Reading an antibody interface with a Bacteroidota carrier domain

The starting design is an antibody Fv that sits against a mostly helical patch of a carrier domain-containing protein from Bacteroidota. All structures and changes in binding described here are computed, and none has been measured.

The target sequence, possibly one domain of the protein: METETVTEKSLRRNLYRVLRKTGVTRDNICLTASFYEDLNFDNIDWTIFIHYLERIFNIRIKDEELNSFSNVNDTLLYLRGELVYSSN

The starting design: VH: QVQLVQSGAEVKKPGASVKVSCKASGYTFTRASINWVRQATGQGLEWMGWMIPKLGRTGYAQKFQGRVTMTRNTSISTAYMELSSLRSEDTAVYYCARLDSERSGRNITTLDVWGQGTTVTVSS VL: QSVLTQPPSVSAAPGQKVTISCSGSSSNIGVNKFYWYQQLPGTAPKLLIYSNNKRPSGIPDRFSGSKSGTSATLGITGLQTGDEADYYCGTQGLPRSLHVVFGGGTKLTVL

The two are predicted to dock like this:
């Protein structure tokens, strides 16, 4: 059973903010939305998204990890893992 | 009309640097990327790297890593490529080109608009 | 060295058909789309074919492209003397990458 803490709600809110900075309209954003199929990313959009993701969350994502991000939820789960490391 | 206009020809000595400009017009400069490609006389096209004007982020071909810097000034819609530690082998025509990111063609990157080219001659 | 291999030259008479091949030596060829550029003497390259087989506005339908496995082919029918140029294939280096790879180029001579 997954429950979402206050910190995890803030994480999702900031992730949605990153998506909007990339150019995604609020109506299209949901956890199951795929970047390329549902959100209509091209490779420029992807590069911009990863830039803002790293900047806003103050993280560095290795190139090999990026291939695992198919949808918004994949990214959120990755960020949850990074938050656990950061908060020690 | 979409257009990329480059700065004029340059003659340099080995060891110097060159900075080529590329002024964009006819489209929203910050919504696309600029690539730099060079071509020595009688040779093929050689991709040097990409730069995203919105972010100032870059990705360089490995051959040029450490010698090339790609920048921009978004207020004047201008991209720049600087190549340092010039050698005679760097003598070439340098092109800027726009990466097409239109929604209808969103599946693959293409260099749809090219500048006229800037000849850089490195001679001792 | 380019990872995309093209014949250095091809030739044919006016009115004939010619094909130009582009072969990748890496596995990324199978997942990537191909582009073709025409470079007339003394000019900048021009986009001729994108997404394997699509033509930008203004490119006549006697220019065609195709992909089969790890190879791409540019076809030109009804050859004209004005088609004499260098032709380059290109592809995306990796998925989701903005990295570009060019073939070595093919010089077309119209005899």
């Amino acid at each position: 059973m997954e429950t979402e803490t206050v910190t995890e709600k803030s994480l999702r809110r900031n992730l949605y903010r990153v998506l909007r900075k990339t150019g995604v309209t609020r109506d299209n954003i949901c956890l199951t939305a795929s970047f390329y199929e549902d959100l209509n990313f091209d490779n420029i959009d992807w590069t911009i998204f990863i830039h803002y993701l790293e900047r806003i969350f103050n993280i560095r994502i290795k190139d090999e990890e990026l291939n695992s991000f198919s949808n918004v939820n994949d990214t959120l789960l990755y960020l949850r893992g990074e938050l656990v490391y950061s908060s020690n | 009309q979409v257009q990329l206009v480059q700065s004029g020809a340059e003659v340099k000595k080995p060891g110097a640097s060159v900075k080529v400009s590329c002024k964009a017009s006819g489209y929203t400069f910050t919504r696309a990327s600029i690539n730099w490609v060079r071509q020595a006389t009688g040779q093929g096209l050689e991709w040097m790297g990409w730069m995203i004007p919105k972010l100032g982020r870059t990705g360089y071909a490995q051959k040029f890593q450490g010698r090339v810097t790609m920048t921009r000034n978004t207020s004047i819609s201008t991209a720049y490529m600087e190549l340092s530690s010039l050698r005679s082998e760097d003598t070439a025509v340098y092109y800027c080109a726009r990466l097409d990111s239109e929604r209808s063609g969103r599946n693959i990157t293409t260099l749809d608009v090219w500048g006229q080219g800037t000849t850089v001659t490195v001679s001792s | 060295q380019s990872v995309l291999t093209q014949p250095p030259s091809v030739s044919a008479a006016p009115g004939q058909k010619v094909t130009i091949s582009c072969s990748g030596s890496s596995s990324n060829i199978g997942v990537n789309k191909f582009y073709w550029y025409q470079q007339l003497p003394g000019t900048a390259p021009k986009l001729l074919i994108y997404s394997n087989n699509k033509r930008p506005s203004g490119i006549p339908d006697r220019f065609s492209g195709s992909k089969s496995g790890t190879s791409a082919t540019l076809g030109i029918t009804g050859l004209q003397t004005g088609d004499e140029a260098d032709y380059y294939c290109g592809t995306q280096g990796l998925p989701r990458s903005l990295h570009v790879v060019f073939g070595g180029g093919t010089k077309l001579t119209v005899l």

Binder residues are marked VH or VL, and numbering runs sequentially along each chain. In CDR-H2, VH I52 rests on target T47, VH L55 on target I48, H51 and Y52, and VH R57 on target H51. VH K54 touches target Y52 and hydrogen-bonds to the backbone of target K21. From CDR-H3, VH L99 and S101 meet target I44.

In CDR-L3, VL R96 lies against target Y36 and W46, the backbone of VL S97 hydrogen-bonds to target N43, and VL L98 covers target N43, I44 and T47. Each variant is made from, and compared with, the best design so far, called the parent.

Problem: VH R103 grazes target L39 and N40, while VL L98 sits on target N43, I44 and T47. What follows from VH R103->S together with VL L98->H?

Solution: The pair is predicted to impair binding greatly, so the parent stays. The variant cannot be placed reliably on the target. Polar histidine may suit target I44 less well than leucine does, but either swap could be responsible.

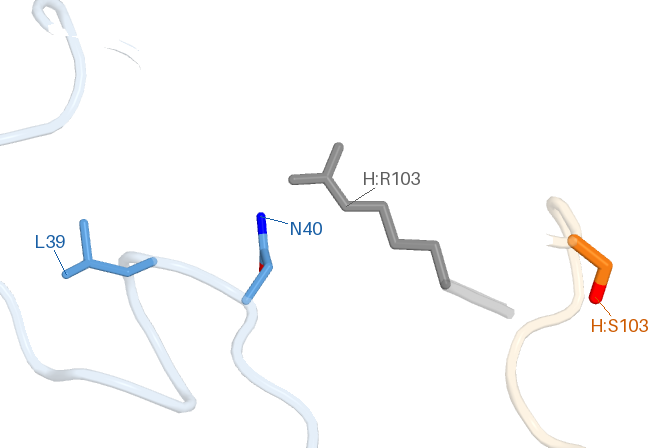
VH R103->S is laid onto the parent's pose near target L39 and N40, with the old side chain gray, the new one orange and target residues blue. In every panel, a dashed line is a polar contact in that particular model; the text follows the consensus of the predictions, so the two can differ.

Problem: Besides touching target Y36 and W46, VL R96 hydrogen-bonds to the backbone of target L66 and F69. How does VL R96->L fare?

Solution: Predicted binding is severely impaired, and the swap is dropped. No dependable pose emerges, but leucine is shorter and its side chain cannot donate hydrogen bonds, so those backbone links are presumably lost.

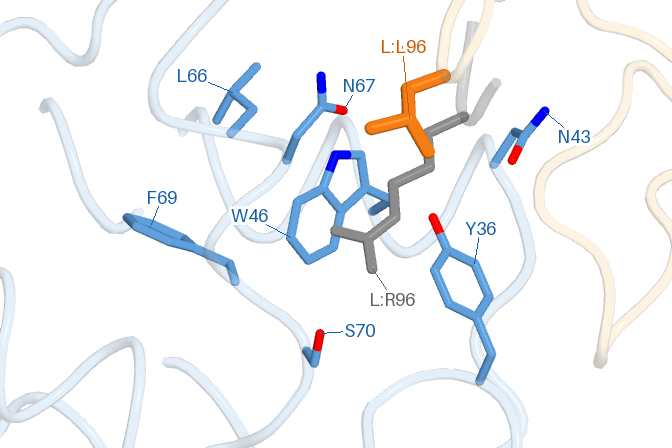
VL R96->L is shown with target Y36, W46, L66 and F69.

Problem: VH R57 leans on target H51, and VH T109 has no lasting target contact. What do VH R57->Y and VH T109->S do together?

Solution: They are predicted to impair binding, and neither is kept. The new contacts are uncertain. A rigid ring may fit beside target H51 less easily than flexible arginine, though an effect of the serine on CDR-H3 is also possible.

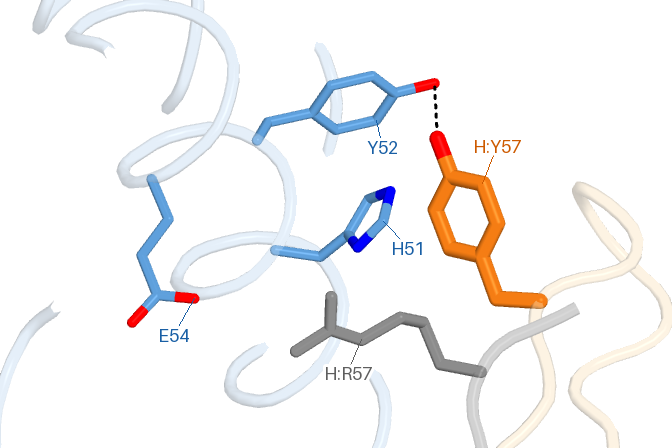
VH R57->Y appears beside target H51, Y52 and E54.

Problem: A variant combines VH R106->L, at a position without steady target contact, with VL L98->S, over target N43, I44 and T47. Which way does binding move?

Solution: A large impairment is predicted, and the parent stands. With no trustworthy pose, the reason is an inference: small, polar serine would cover less of the surface that leucine buries. The VH swap may also contribute.

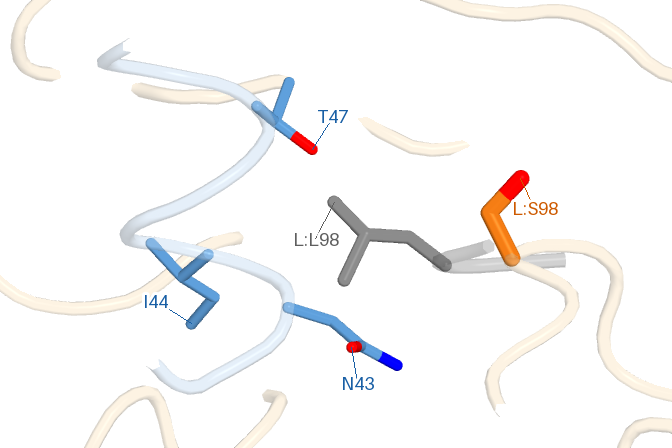
VL L98->S is overlaid on the parent's pose with target N43, I44 and T47.

Problem: VH S33, in CDR-H1, only brushes target I44. What happens with VH S33->R?

Solution: This swap is predicted to impair binding sharply and is set aside. Its placement is unresolved, but a long, charged side chain probably finds too little room beside hydrophobic target I44.

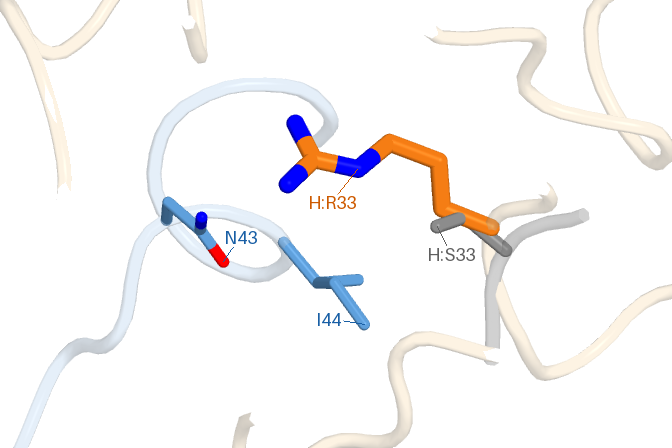
VH S33->R is drawn with target N43 and I44.

Problem: VL L98->I puts an isomer of leucine against target N43, I44 and T47. What is its effect?

Solution: Isoleucine is predicted to impair binding greatly, so leucine stays. There is no reliable pose to inspect. Because size and hydrophobicity hardly change, shape is the likely cause: isoleucine branches closer to the backbone.

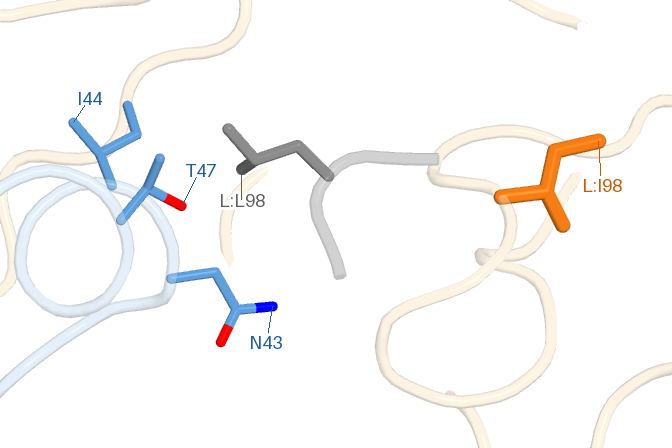
VL L98->I is laid onto the parent's pose beside target N43, I44 and T47.

Problem: VH S101 touches target I44, and VL S97 bonds through its backbone to target N43. What comes of VH S101->D with VL S97->K?

Solution: The prediction is strongly impaired binding, and both swaps are discarded. The geometry is unsettled. Aspartate could be repelled by target D42 and D45, or lysine could crowd CDR-L3, and this variant cannot separate the two.

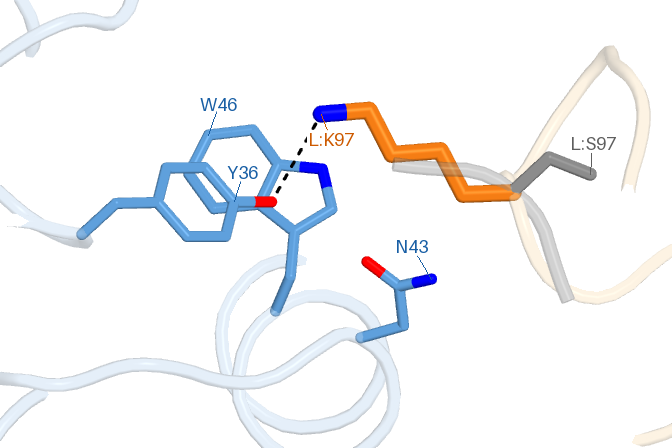
VL S97->K is shown near target Y36, N43 and W46.

Problem: VH I52 rests against target T47. How does the interface respond to VH I52->F?

Solution: Phenylalanine is predicted to impair binding and is not retained. Its contacts cannot be assigned, but the ring may be too bulky to lie against this helix.

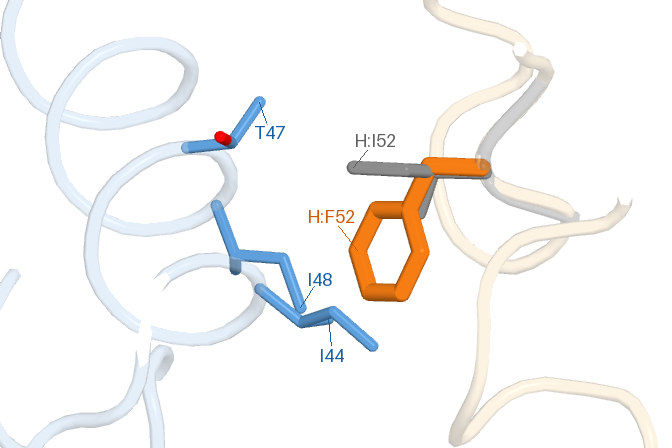
VH I52->F is superimposed on the parent's pose with target I44, T47 and I48.

Problem: VL R96->Y replaces the arginine that meets target Y36 and W46 and the backbone of target L66 and F69. What does tyrosine do here?

Solution: It is predicted to impair binding, though less than leucine does, and arginine remains. The pose is again uncertain. Tyrosine might preserve some packing against the aromatic rings without reproducing arginine's hydrogen bonds.

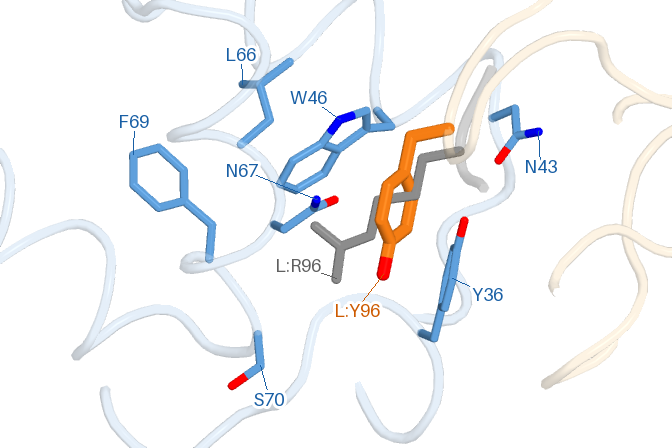
VL R96->Y appears among target Y36, W46, L66 and F69.

Problem: VH L55 nestles against target I48, H51 and Y52. What does VH L55->I change?

Solution: The swap is predicted to improve binding, and this variant becomes the parent. Isoleucine touches the same three residues, while VH K54 loses its contact with target Y52. These contacts do not explain the gain, although a closer fit is plausible. The same exchange has the opposite outcome at VL 98, so its value depends on the site.

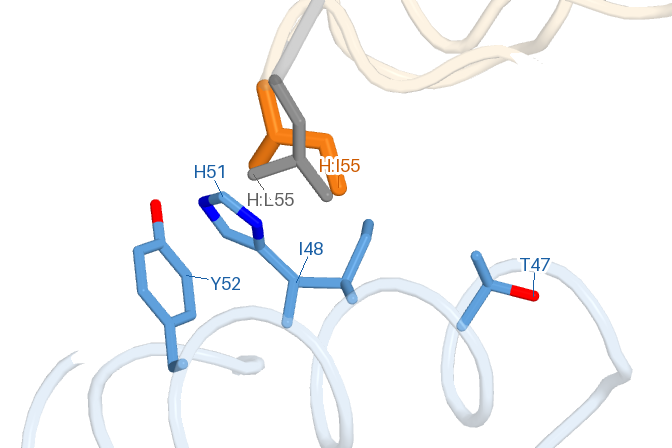
VH L55->I is drawn with target T47, I48, H51 and Y52.

Problem: In this parent, VH R103 forms a salt bridge with target D45, and VL L98 touches target N43 and I44. How do VH R103->D and VL L98->T fare together?

Solution: They are predicted to impair binding heavily and are left behind. No clear pose results. Aspartate would likely repel target D45, and threonine branches near the backbone, like the isoleucine already tried at VL 98. Either could account for the loss.

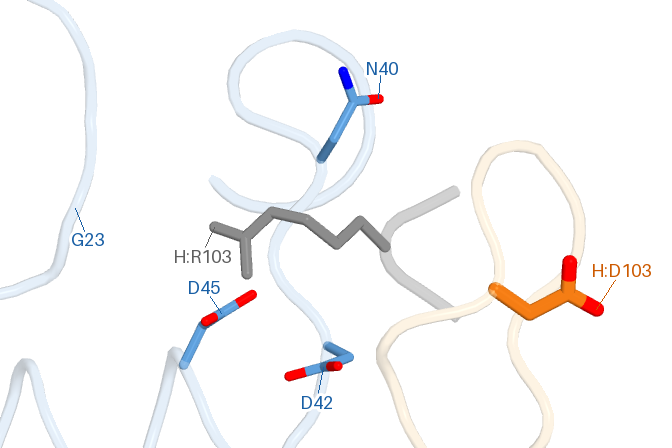
VH R103->D is overlaid on the parent's pose near target G23, N40, D42 and D45.

Problem: VL Q92 makes glancing contact with target N43. What follows from VL Q92->T?

Solution: Predicted binding is essentially unchanged, and the parent keeps glutamine. Threonine makes no persistent target contact, which suggests that the original touch contributes little.

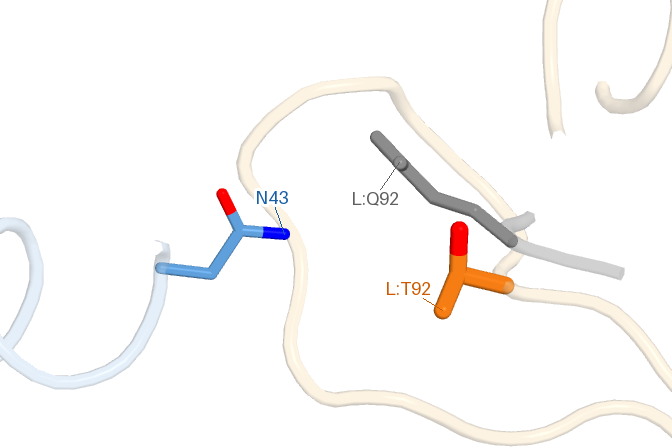
VL Q92->T is shown with target N43.

Problem: VH E102 lies just within reach of target D42. What is the effect of VH E102->R?

Solution: Binding is predicted to improve, and the swap is carried forward. Arginine hydrogen-bonds to target N40 and the backbone of target F41. It also lies against target D42 and bonds to it through its own backbone. The gain probably reflects these links and the removal of a negative charge beside an acidic residue.

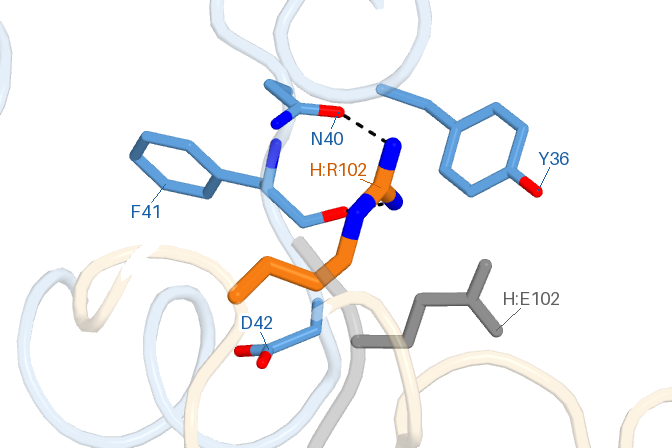
VH E102->R appears with target Y36, N40, F41 and D42.

Problem: VH S33 now rests on target I44, while VL L94 has no consistent target contact. What happens with VH S33->A plus VL L94->G?

Solution: Together they are predicted to improve binding, and both enter the parent. Alanine keeps the contact with target I44, and glycine lightly touches target N43. A small nonpolar side chain may suit target I44, and glycine may let CDR-L3 relax, but neither swap can be credited alone.

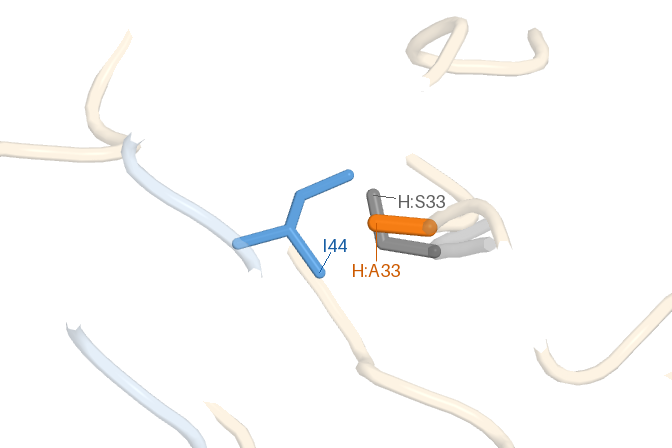
VH S33->A is drawn beside target I44.

Problem: VL L98 spans target N43, I44 and T47 in the current parent. How does VL L98->Y compare?

Solution: Tyrosine is predicted to impair binding greatly and is rejected. It touches target N43 and T47 but no longer I44, and VH R57 loses contact with target H51. The larger ring seems to push the interface out of register.

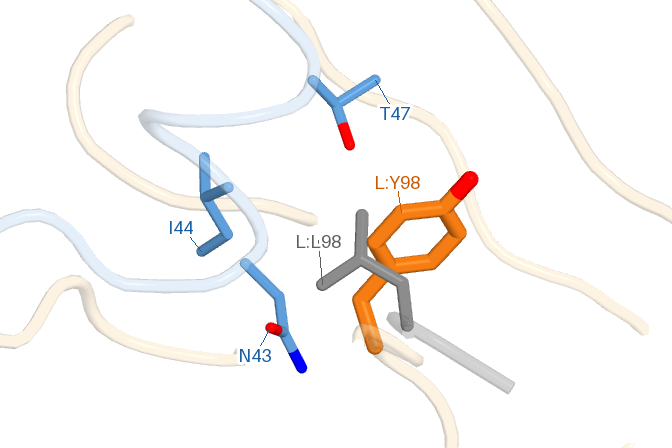
VL L98->Y is shown with target N43, I44 and T47.

The best design overall carries VH S33->A, VH L55->I, VH E102->R and VL L94->G. It is predicted to bind far better than the start, with moderate confidence in its modelled interface.

Its sequence: VH: QVQLVQSGAEVKKPGASVKVSCKASGYTFTRAAINWVRQATGQGLEWMGWMIPKIGRTGYAQKFQGRVTMTRNTSISTAYMELSSLRSEDTAVYYCARLDSRRSGRNITTLDVWGQGTTVTVSS VL: QSVLTQPPSVSAAPGQKVTISCSGSSSNIGVNKFYWYQQLPGTAPKLLIYSNNKRPSGIPDRFSGSKSGTSATLGITGLQTGDEADYYCGTQGGPRSLHVVFGGGTKLTVL

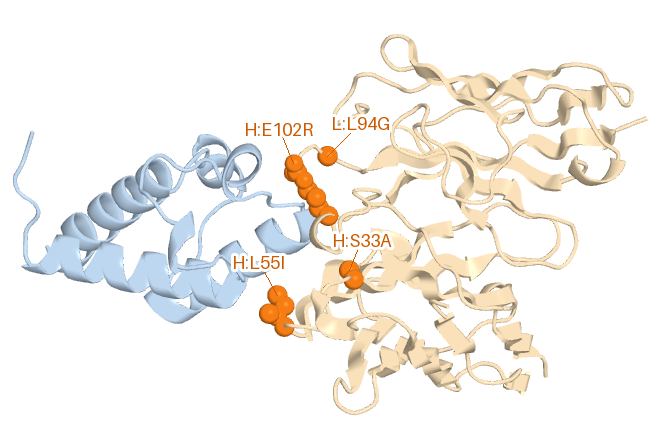
The whole final complex shows the target in pale blue, the binder in pale orange and the side chains that differ from the start as orange spheres.

Against this target, the predictions favor closely fitted aliphatic side chains over the helix bearing I44, T47 and I48. VH A33, I52 and L99 and VL L98 surround target I44, while VH W50 meets target T47. Isoleucine is preferred to leucine at VH 55, with VH R57 alongside on target H51. VL 98 appears to need leucine, since every variant replacing it fares far worse, including two single swaps.

Around this core, the predictions favor hydrogen-bond donors, especially arginine. VL R96 lies on target Y36 and W46 and bonds to the backbone of target F69, VH R102 engages target N40 through D42, and VH R103 pairs with target D45. They argue against replacing VL R96, against bulk at VH 33, VH 52 or VL 98 and, more tentatively, against acidic side chains at VH 101 to 103, which face the target's own negative charges.